The target is a protein adenylyltransferase from Methanococcus maripaludis: MIIMLSKTSILNDKRIQELCERENIVYLGLFGSYSRGEETKDSDIDFLVKFSGNKSLFKIIKISKELSKIFGKKVDLVTENSLSKYIKKDVLKDIEVIYNVE

The starting binder is a nanobody: EVQLVESGGGVVQPGGSLRLSCAASGFNIFFPHMYWYRQAAGIERELIASISGRGYALYVDSVKGRFTISRDNSENTMYLQMNSLRAEDTGLYYCARFKGDFEPDVDPDNPDDLYWGQGTLVTVSS

Folding the sequences together gives this model.
Amino acid sequence: MIIMLSKTSILNDKRIQELCERENIVYLGLFGSYSRGEETKDSDIDFLVKFSGNKSLFKIIKISKELSKIFGKKVDLVTENSLSKYIKKDVLKDIEVIYNVE
Amino acid sequence: EVQLVESGGGVVQPGGSLRLSCAASGFNIFFPHMYWYRQAAGIERELIASISGRGYALYVDSVKGRFTISRDNSENTMYLQMNSLRAEDTGLYYCARFKGDFEPDVDPDNPDDLYWGQGTLVTVSS
């Protein structure tokens, strides 16, 4: 039996809830190829993230590295303000919500 | 064999623009997360911008709206477009990447965890 990283395993990983609580994340959503079920072994995992307050760039990068360790894949943490207007609509259409305490 | 070479620095007046380049060799610049740091005299290096492998850019508040990070596949080069430059933007600018993409122990505050270029000097003065 081969255990593959999938949308379902990402959405149900309890370590994400613990990380979100610790880091004051108020919203975390999966988008991109994993959300659409189109991932390959080389696909990055894309998350849209919102914080309850300001979060330094250093801290955002450290959070993405922690998530990458959890899943064994590169993780892109994306804030709303970092989305280009050209893709923002498509990102929001794909969202699968993992964590939301807004 | 990983090498990063910054260029494009110079002297400009406040309000001016510069475009910095970071030429990469030994790897494809489009696959890793890439970073820009700067260092003013007497201060520790400051992370100012990042671009993910998928092209999502993040910026510190002090440069957001004025600086834009990008990459060019045909030249294996990353850029930092710097507009509306201010005196406080003066410093030595470095591009960087982490030594391991999946290395959770890497720390952006630890210079030994990154590959660095030699830097390019930006001076903003009247």

The site includes a helical stretch of the target, where nonpolar Leu57, Phe58 and Ile61 lead into Lys62, Lys65 and Lys69. Nearby are a loop bearing Lys74 and strands bearing Asp46, Asp76 and Val78. Numbering runs sequentially along each chain and follows no antibody scheme.

Every structure and outcome here is computed, and none is measured. Each variant is made from, and compared with, the best design so far, called the reference.

In the binder's CDR3, Phe98 rests against target Ile61 and Lys65. Is the F98L variant a poorer binder than the reference?

Prediction: Yes, a poorer binder. It cannot be placed reliably on the target, so its contacts are unknown. Leucine may be too small to replace the ring.

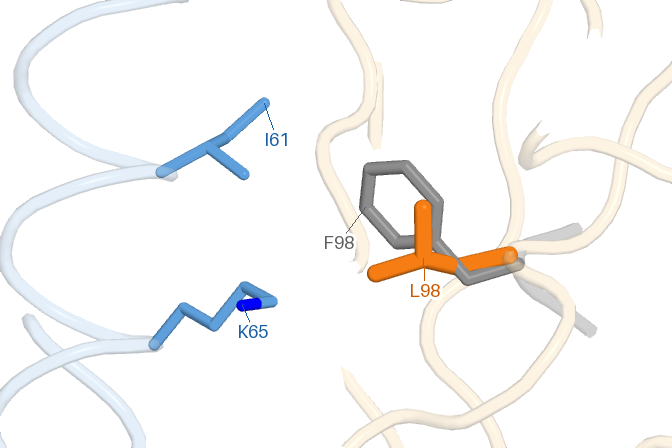
F98L beside target Ile61 and Lys65, with the old side chain gray, the new one orange and target residues blue. The close-ups each come from a single predicted structure, whose polar contacts are dashed; some don't hold up in repeat predictions, and the text doesn't count them.

CDR1's His33 hydrogen-bonds to target Asp76. Does H33D weaken binding?

Prediction: No, it strengthens it, and H33D enters the reference. Asp33 forms a salt bridge with target Lys74, while binder Pro108 gains contact with target Ile61. The charge pair probably outweighs two costs: Asp33 lies near the target's negative Asp76, and binder Phe31 loses its backbone hydrogen bond to Lys74.

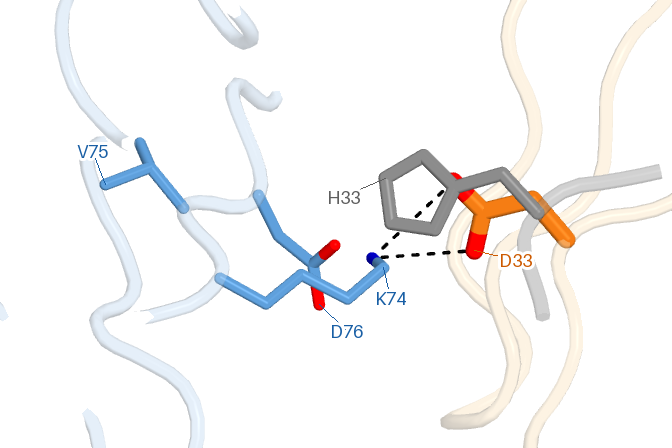
H33D with target Lys74, Val75 and Asp76.

CDR2's Tyr56 lies against target Phe31, Asp76, Val78 and Ile87. True or false: the Y56V variant binds less tightly than the reference?

Prediction: True, it binds less tightly. Valine reaches only target Val78, which suggests that spanning this largely nonpolar patch takes a broad ring.

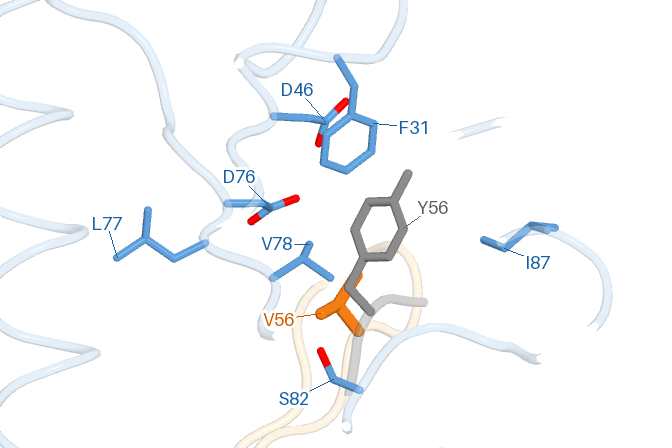
Y56V with target Phe31, Asp76, Val78 and Ile87.

CDR3's Pro108 meets target Phe58, Ile61 and Lys62. Is the P108M variant a poorer binder?

Prediction: No, an equivalent binder, so the reference stands. Methionine covers the same residues, though binder Asp107 loses its salt bridge to target Lys62. Another nonpolar side chain seems acceptable here.

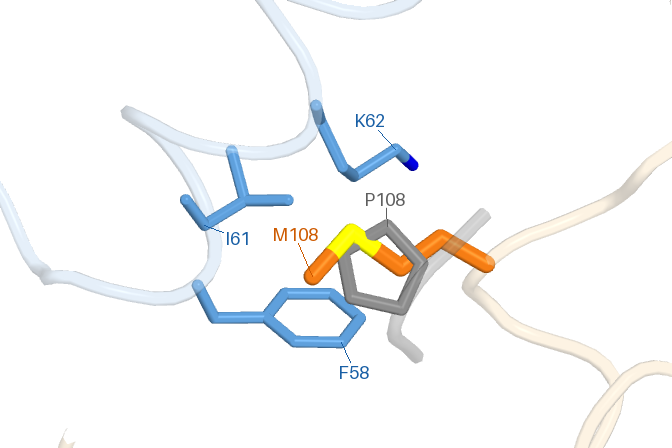
P108M with target Phe58, Ile61 and Lys62, the old binder overlaid on the new pose.

Binder Asp33 pairs with target Lys74, Ser52 in CDR2 grazes target Lys74 and Asp76, and Pro108 sits on the target helix. Does D33R+S52M+P108E weaken binding?

Prediction: Yes, greatly. No dependable complex emerges. Arginine might repel target Lys74, and glutamate would bring charge to a mostly nonpolar contact, but no single change can be blamed.

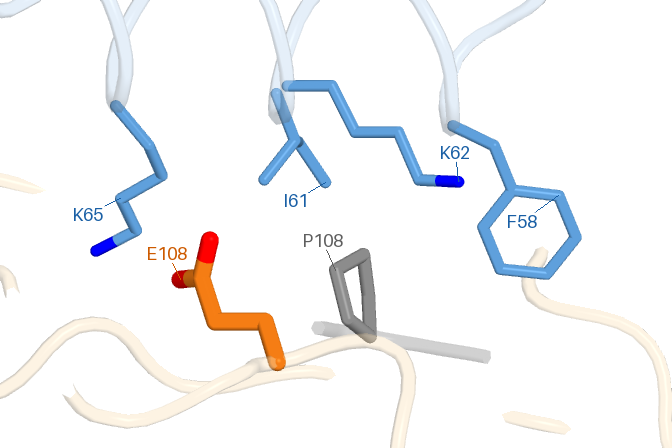
P108E overlaid on the earlier pose, with target Phe58, Ile61, Lys62 and Lys65.

In the binder, Tyr56 covers the patch around target Val78, Ala57 skims target Ser82, and Pro108 meets the helix. True or false: Y56F+A57T+P108I binds less tightly?

Prediction: False; binding is roughly equal, and the changes are not kept. Phe56 holds target Phe31 and Val78 but gives up Asp76 and Ile87, while binder Thr57 and Ile108 preserve the earlier contacts. The ring may matter more than tyrosine's hydroxyl, although the changes could offset one another.

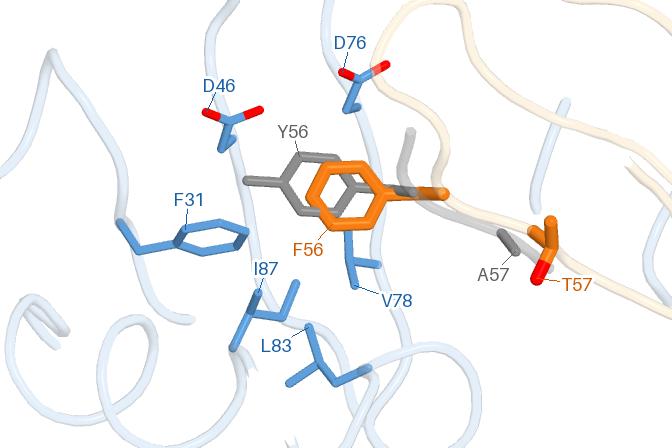
Y56F and A57T with target Phe31, Asp76, Val78 and Ile87.

Alongside Tyr56 on its patch, binder Leu58 contacts target Leu57 and Thr79. CDR3's Pro104 touches target Lys69. Is Y56D+L58M+P104N a poorer binder?

Prediction: Yes, a far poorer one, with no trustworthy placement. Trading the ring at 56 for a charge is a plausible cause, but the other changes may contribute.

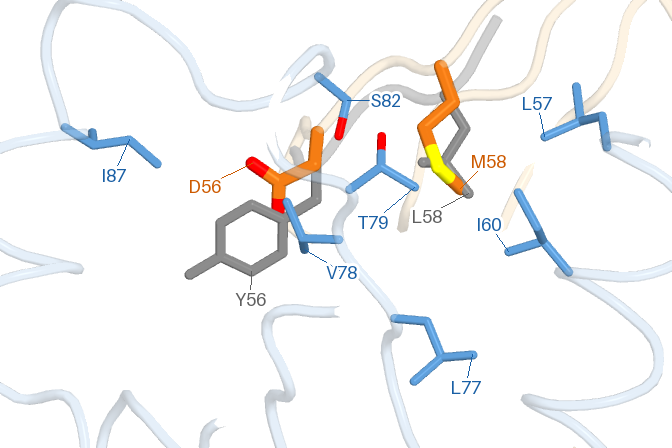
L58M and Y56D with target Leu57, Val78, Thr79 and Ile87.

Binder Glu103 lightly brushes target Lys65, while Tyr56 and Pro104 make the contacts just described. Does Y56D+E103D+P104D weaken binding?

Prediction: Yes, severely. Asp56 keeps only target Val78 and sits near the target's like-charged Asp46. Binder Asp103 meets target Lys69, and Asp104 scarcely reaches Lys65. Binder Asp107 and Asp109 lose their salt bridges to target Lys62, and Pro108 leaves target Ile61. Lost packing and repulsion at 56 probably account for part of the decline.

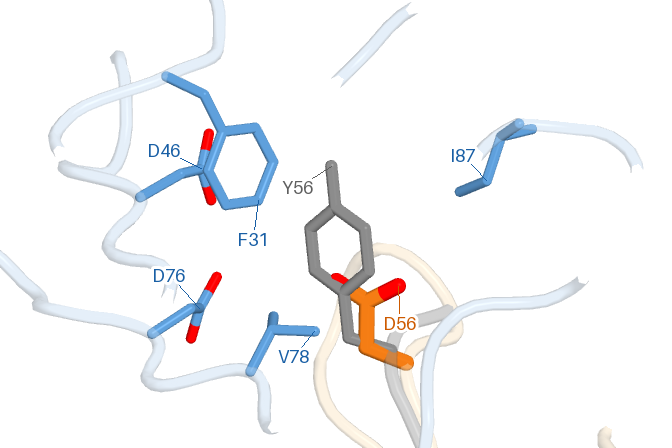
Y56D with target Phe31, Asp46, Asp76 and Val78.

CDR3's Asp109 touches target Phe58 and forms a salt bridge with Lys62. True or false: the D109T variant binds less tightly?

Prediction: False; binding is about equal, and Asp109 stays. Threonine loses the bridge but still meets target Phe58, so a small polar residue may suffice.

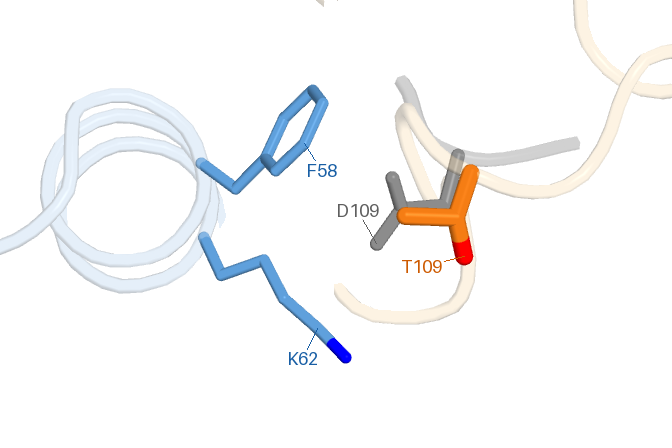
D109T with target Phe58 and Lys62.

Binder Tyr56 and Leu58 cover the surface around target Val78 and Thr79, and CDR3's Phe102 lies on target Ser68, Lys73 and Lys74. Is Y56D+L58D+F102S a poorer binder?

Prediction: Yes, much poorer. Its position on the target is uncertain. Replacing three bulky side chains with small polar ones probably leaves too little nonpolar surface to bury.

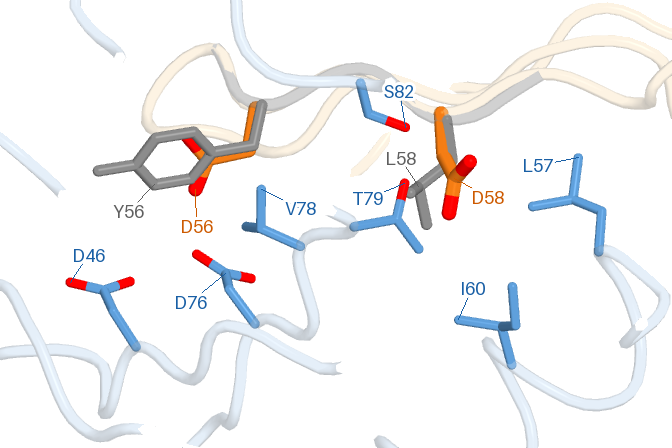
L58D and Y56D overlaid on the earlier pose, with target Asp46, Leu57, Val78 and Thr79.

CDR1's Asp33 and Tyr35 engage target Lys74 and Ile61 respectively, and binder Tyr56 spans its patch. Does D33S+Y35N+Y56F weaken binding?

Prediction: Yes, by a wide margin, and no reliable arrangement is found. Since Y56F is tolerated in another combination, the loss of the salt bridge or of the Tyr35 ring is the likelier cause.

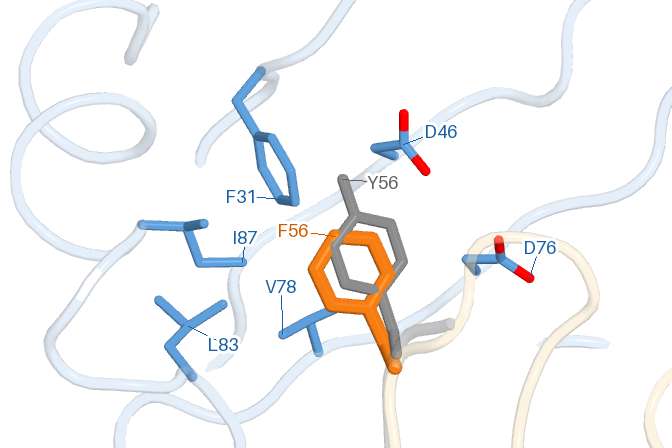
Y56F with target Phe31, Asp76, Val78 and Ile87.

Binder Asp33 and Tyr56 hold target Lys74 and the Val78 patch, whereas CDR3's Gly100 has no consistent partner. True or false: D33R+Y56S+G100D binds less tightly?

Prediction: True, far less tightly. The model is too uncertain to assign contacts. Charge reversal, removal of the ring and loss of glycine's flexibility could each play a part.

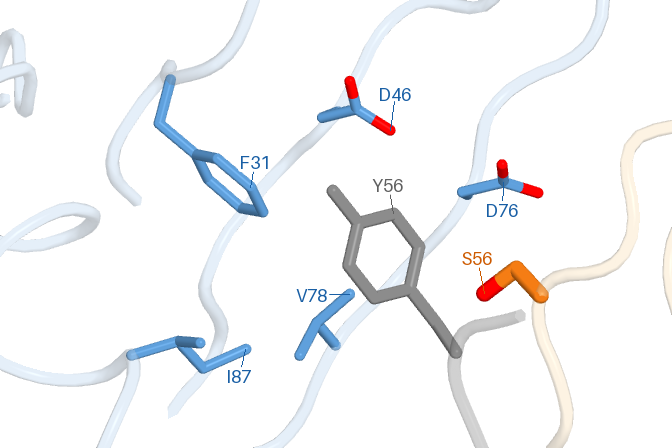
Y56S with target Phe31, Asp76, Val78 and Ile87.

Binder Pro104 leans on target Lys69. Is the variant with P104D alone a poorer binder?

Prediction: No, it is a better binder and becomes the reference. Asp104 only grazes target Lys65, but binder Phe102 gains a backbone hydrogen bond to that lysine as Phe98 loses touch with it. Replacing proline may let the loop settle differently, and an acid should suit the lysine-rich helix. This points to the other changes as the trouble in Y56D+E103D+P104D.

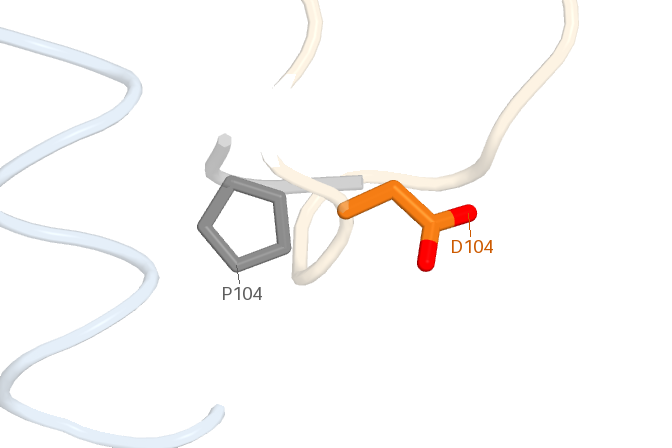
P104D with the old binder overlaid on the new pose and no target residue near enough to draw.

Besides its backbone bond to target Lys65, binder Phe102 now contacts target Ser68, Gly72, Lys73 and Lys74. Does F102D weaken binding?

Prediction: Yes, it does. Asp102 makes no lasting contact, although binder Asp104 picks up target Lys69. Even among lysines, a ring that can lie along their nonpolar stems appears more useful here than a negative charge.

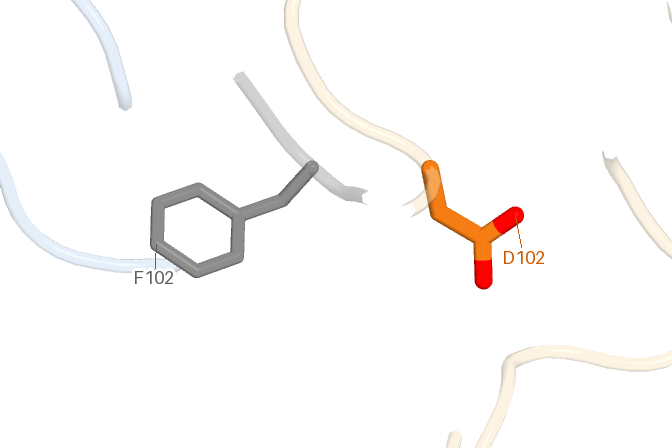
F102D with the old binder overlaid on the new pose and no target residue near enough to draw.

In CDR3, Glu103 skims target Lys69 and Gly72, Val106 touches target Lys65, and Asp107 pairs with target Lys62. True or false: E103Q+V106Y+D107W binds less tightly?

Prediction: False; it binds more tightly, and all three changes carry forward. Trp107 lies against target Lys62 and Lys65, Tyr106 makes a backbone hydrogen bond to Lys65, and Gln103 just reaches Lys69. Binder Phe102 loses its backbone bond. Tryptophan's broad face may more than repay the lost salt bridge, but its share cannot be separated from the others.

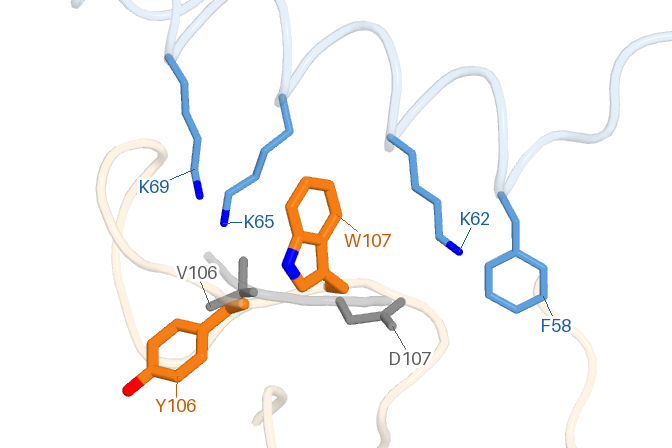
D107W and V106Y with target Phe58, Lys62, Lys65 and Lys69.

Binder Asp109 still touches target Phe58 and pairs with Lys62. Is the D109I variant a poorer binder?

Prediction: Yes, far poorer. Ile109 finds no stable contact, and binder Asp104 and Tyr106 lose backbone hydrogen bonds to target Lys65, which binder Phe98 touches again. Because threonine gave up the salt bridge harmlessly in an earlier reference, a shifted loop seems a better explanation than lost charge alone.

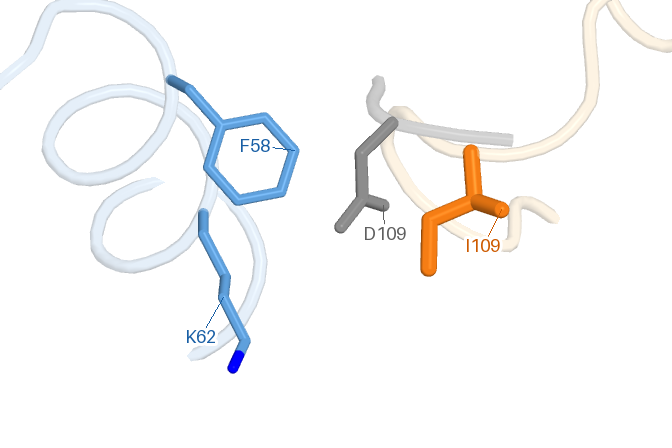
D109I with target Phe58 and Lys62.

Binder Pro108, now next to Trp107, rests on target Phe58, Ile61 and Lys62. Does P108I weaken binding?

Prediction: No, it strengthens it, and Ile108 joins the reference. It touches the same residues, while binder Phe102 regains its backbone bond to target Lys65. Neither methionine nor isoleucine combined with CDR2 changes helped earlier, so the benefit may depend on the altered loop around it.

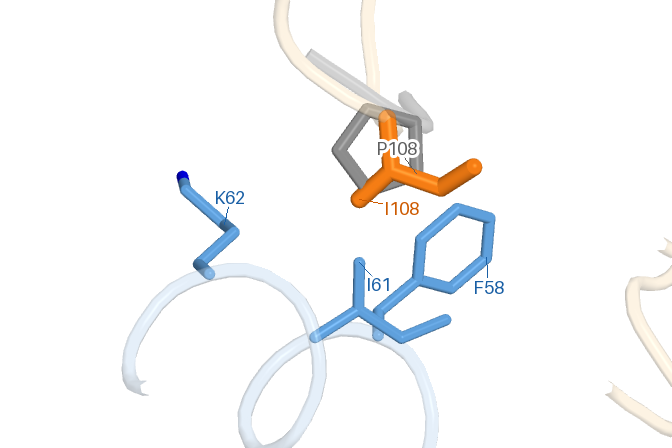
P108I with target Phe58, Ile61 and Lys62.

CDR2's Arg54 forms a salt bridge with target Asp46. True or false: the R54K variant binds less tightly?

Prediction: False; binding is roughly equal, and arginine stays. Lysine makes the same bridge, suggesting that either positive side chain serves.

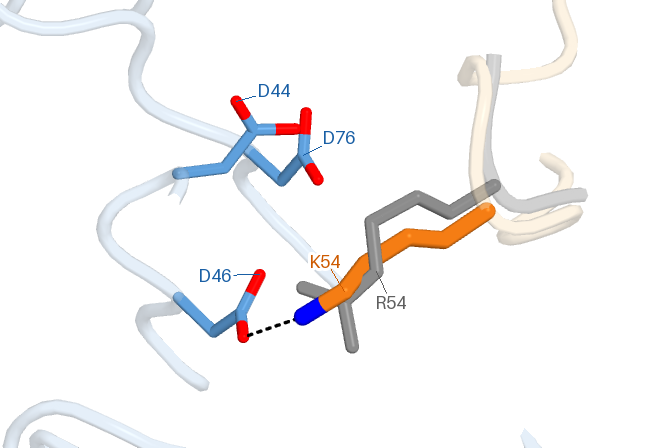
R54K with target Asp44, Asp46 and Asp76.

With binder Arg54 still paired to target Asp46 in the reference, is the R54P variant a poorer binder?

Prediction: Yes, a poorer binder. The bridge disappears, and Pro54 touches target Asp76 while binder Tyr56 loses that contact. The missing charge probably matters, and proline may also constrain the loop.

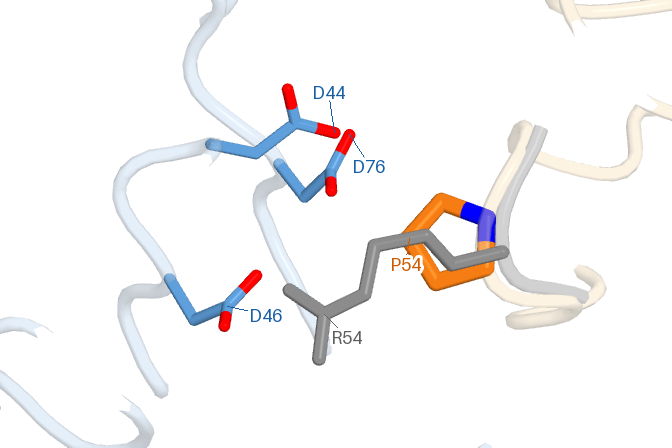
R54P with target Asp44, Asp46 and Asp76.

The best design carries H33D+E103Q+P104D+V106Y+D107W+P108I. Its interface is modelled with confidence, and it is predicted to bind far better than the start: EVQLVESGGGVVQPGGSLRLSCAASGFNIFFPDMYWYRQAAGIERELIASISGRGYALYVDSVKGRFTISRDNSENTMYLQMNSLRAEDTGLYYCARFKGDFQDDYWIDNPDDLYWGQGTLVTVSS

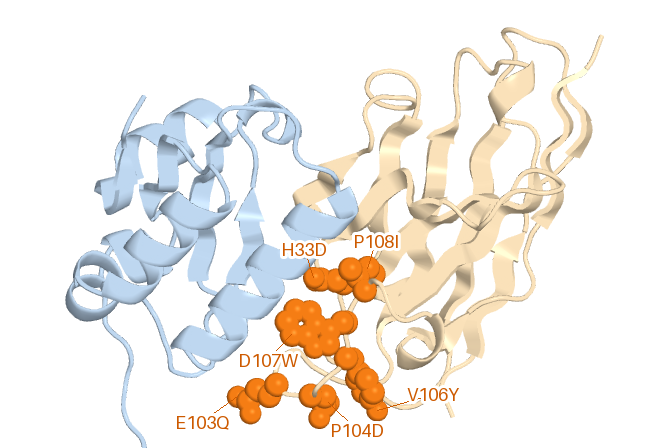
The whole final complex, with the target pale blue, the binder pale orange and side chains that differ from the start as orange spheres.

The predictions favor a binder with two well-placed charges: aspartate at 33 facing target Lys74, and arginine or lysine at 54 facing target Asp46. They also favor aromatic rings at 56, over target Phe31 and Val78, and at 102, against the target's Gly72 to Lys74 loop. Binder Tyr35, Leu47, Leu58 and Val60 cover the nonpolar part of the helix, though none is tested alone. Phe98 fares better than leucine in the starting design, despite making no clear contact in the final one.

Along the target's helical lysines, the favored CDR3 has Asp104, the combination of Gln103, Tyr106 and Trp107, nonpolar Ile108, and a small polar residue at 109. This loop holds target Lys65 through backbone hydrogen bonds from positions 102, 104 and 106. The predictions argue against shrinking the rings at 56 or 102 to small or acidic side chains, against proline at 54 and isoleucine at 109, and, on the evidence of combined changes only, against arginine at 33.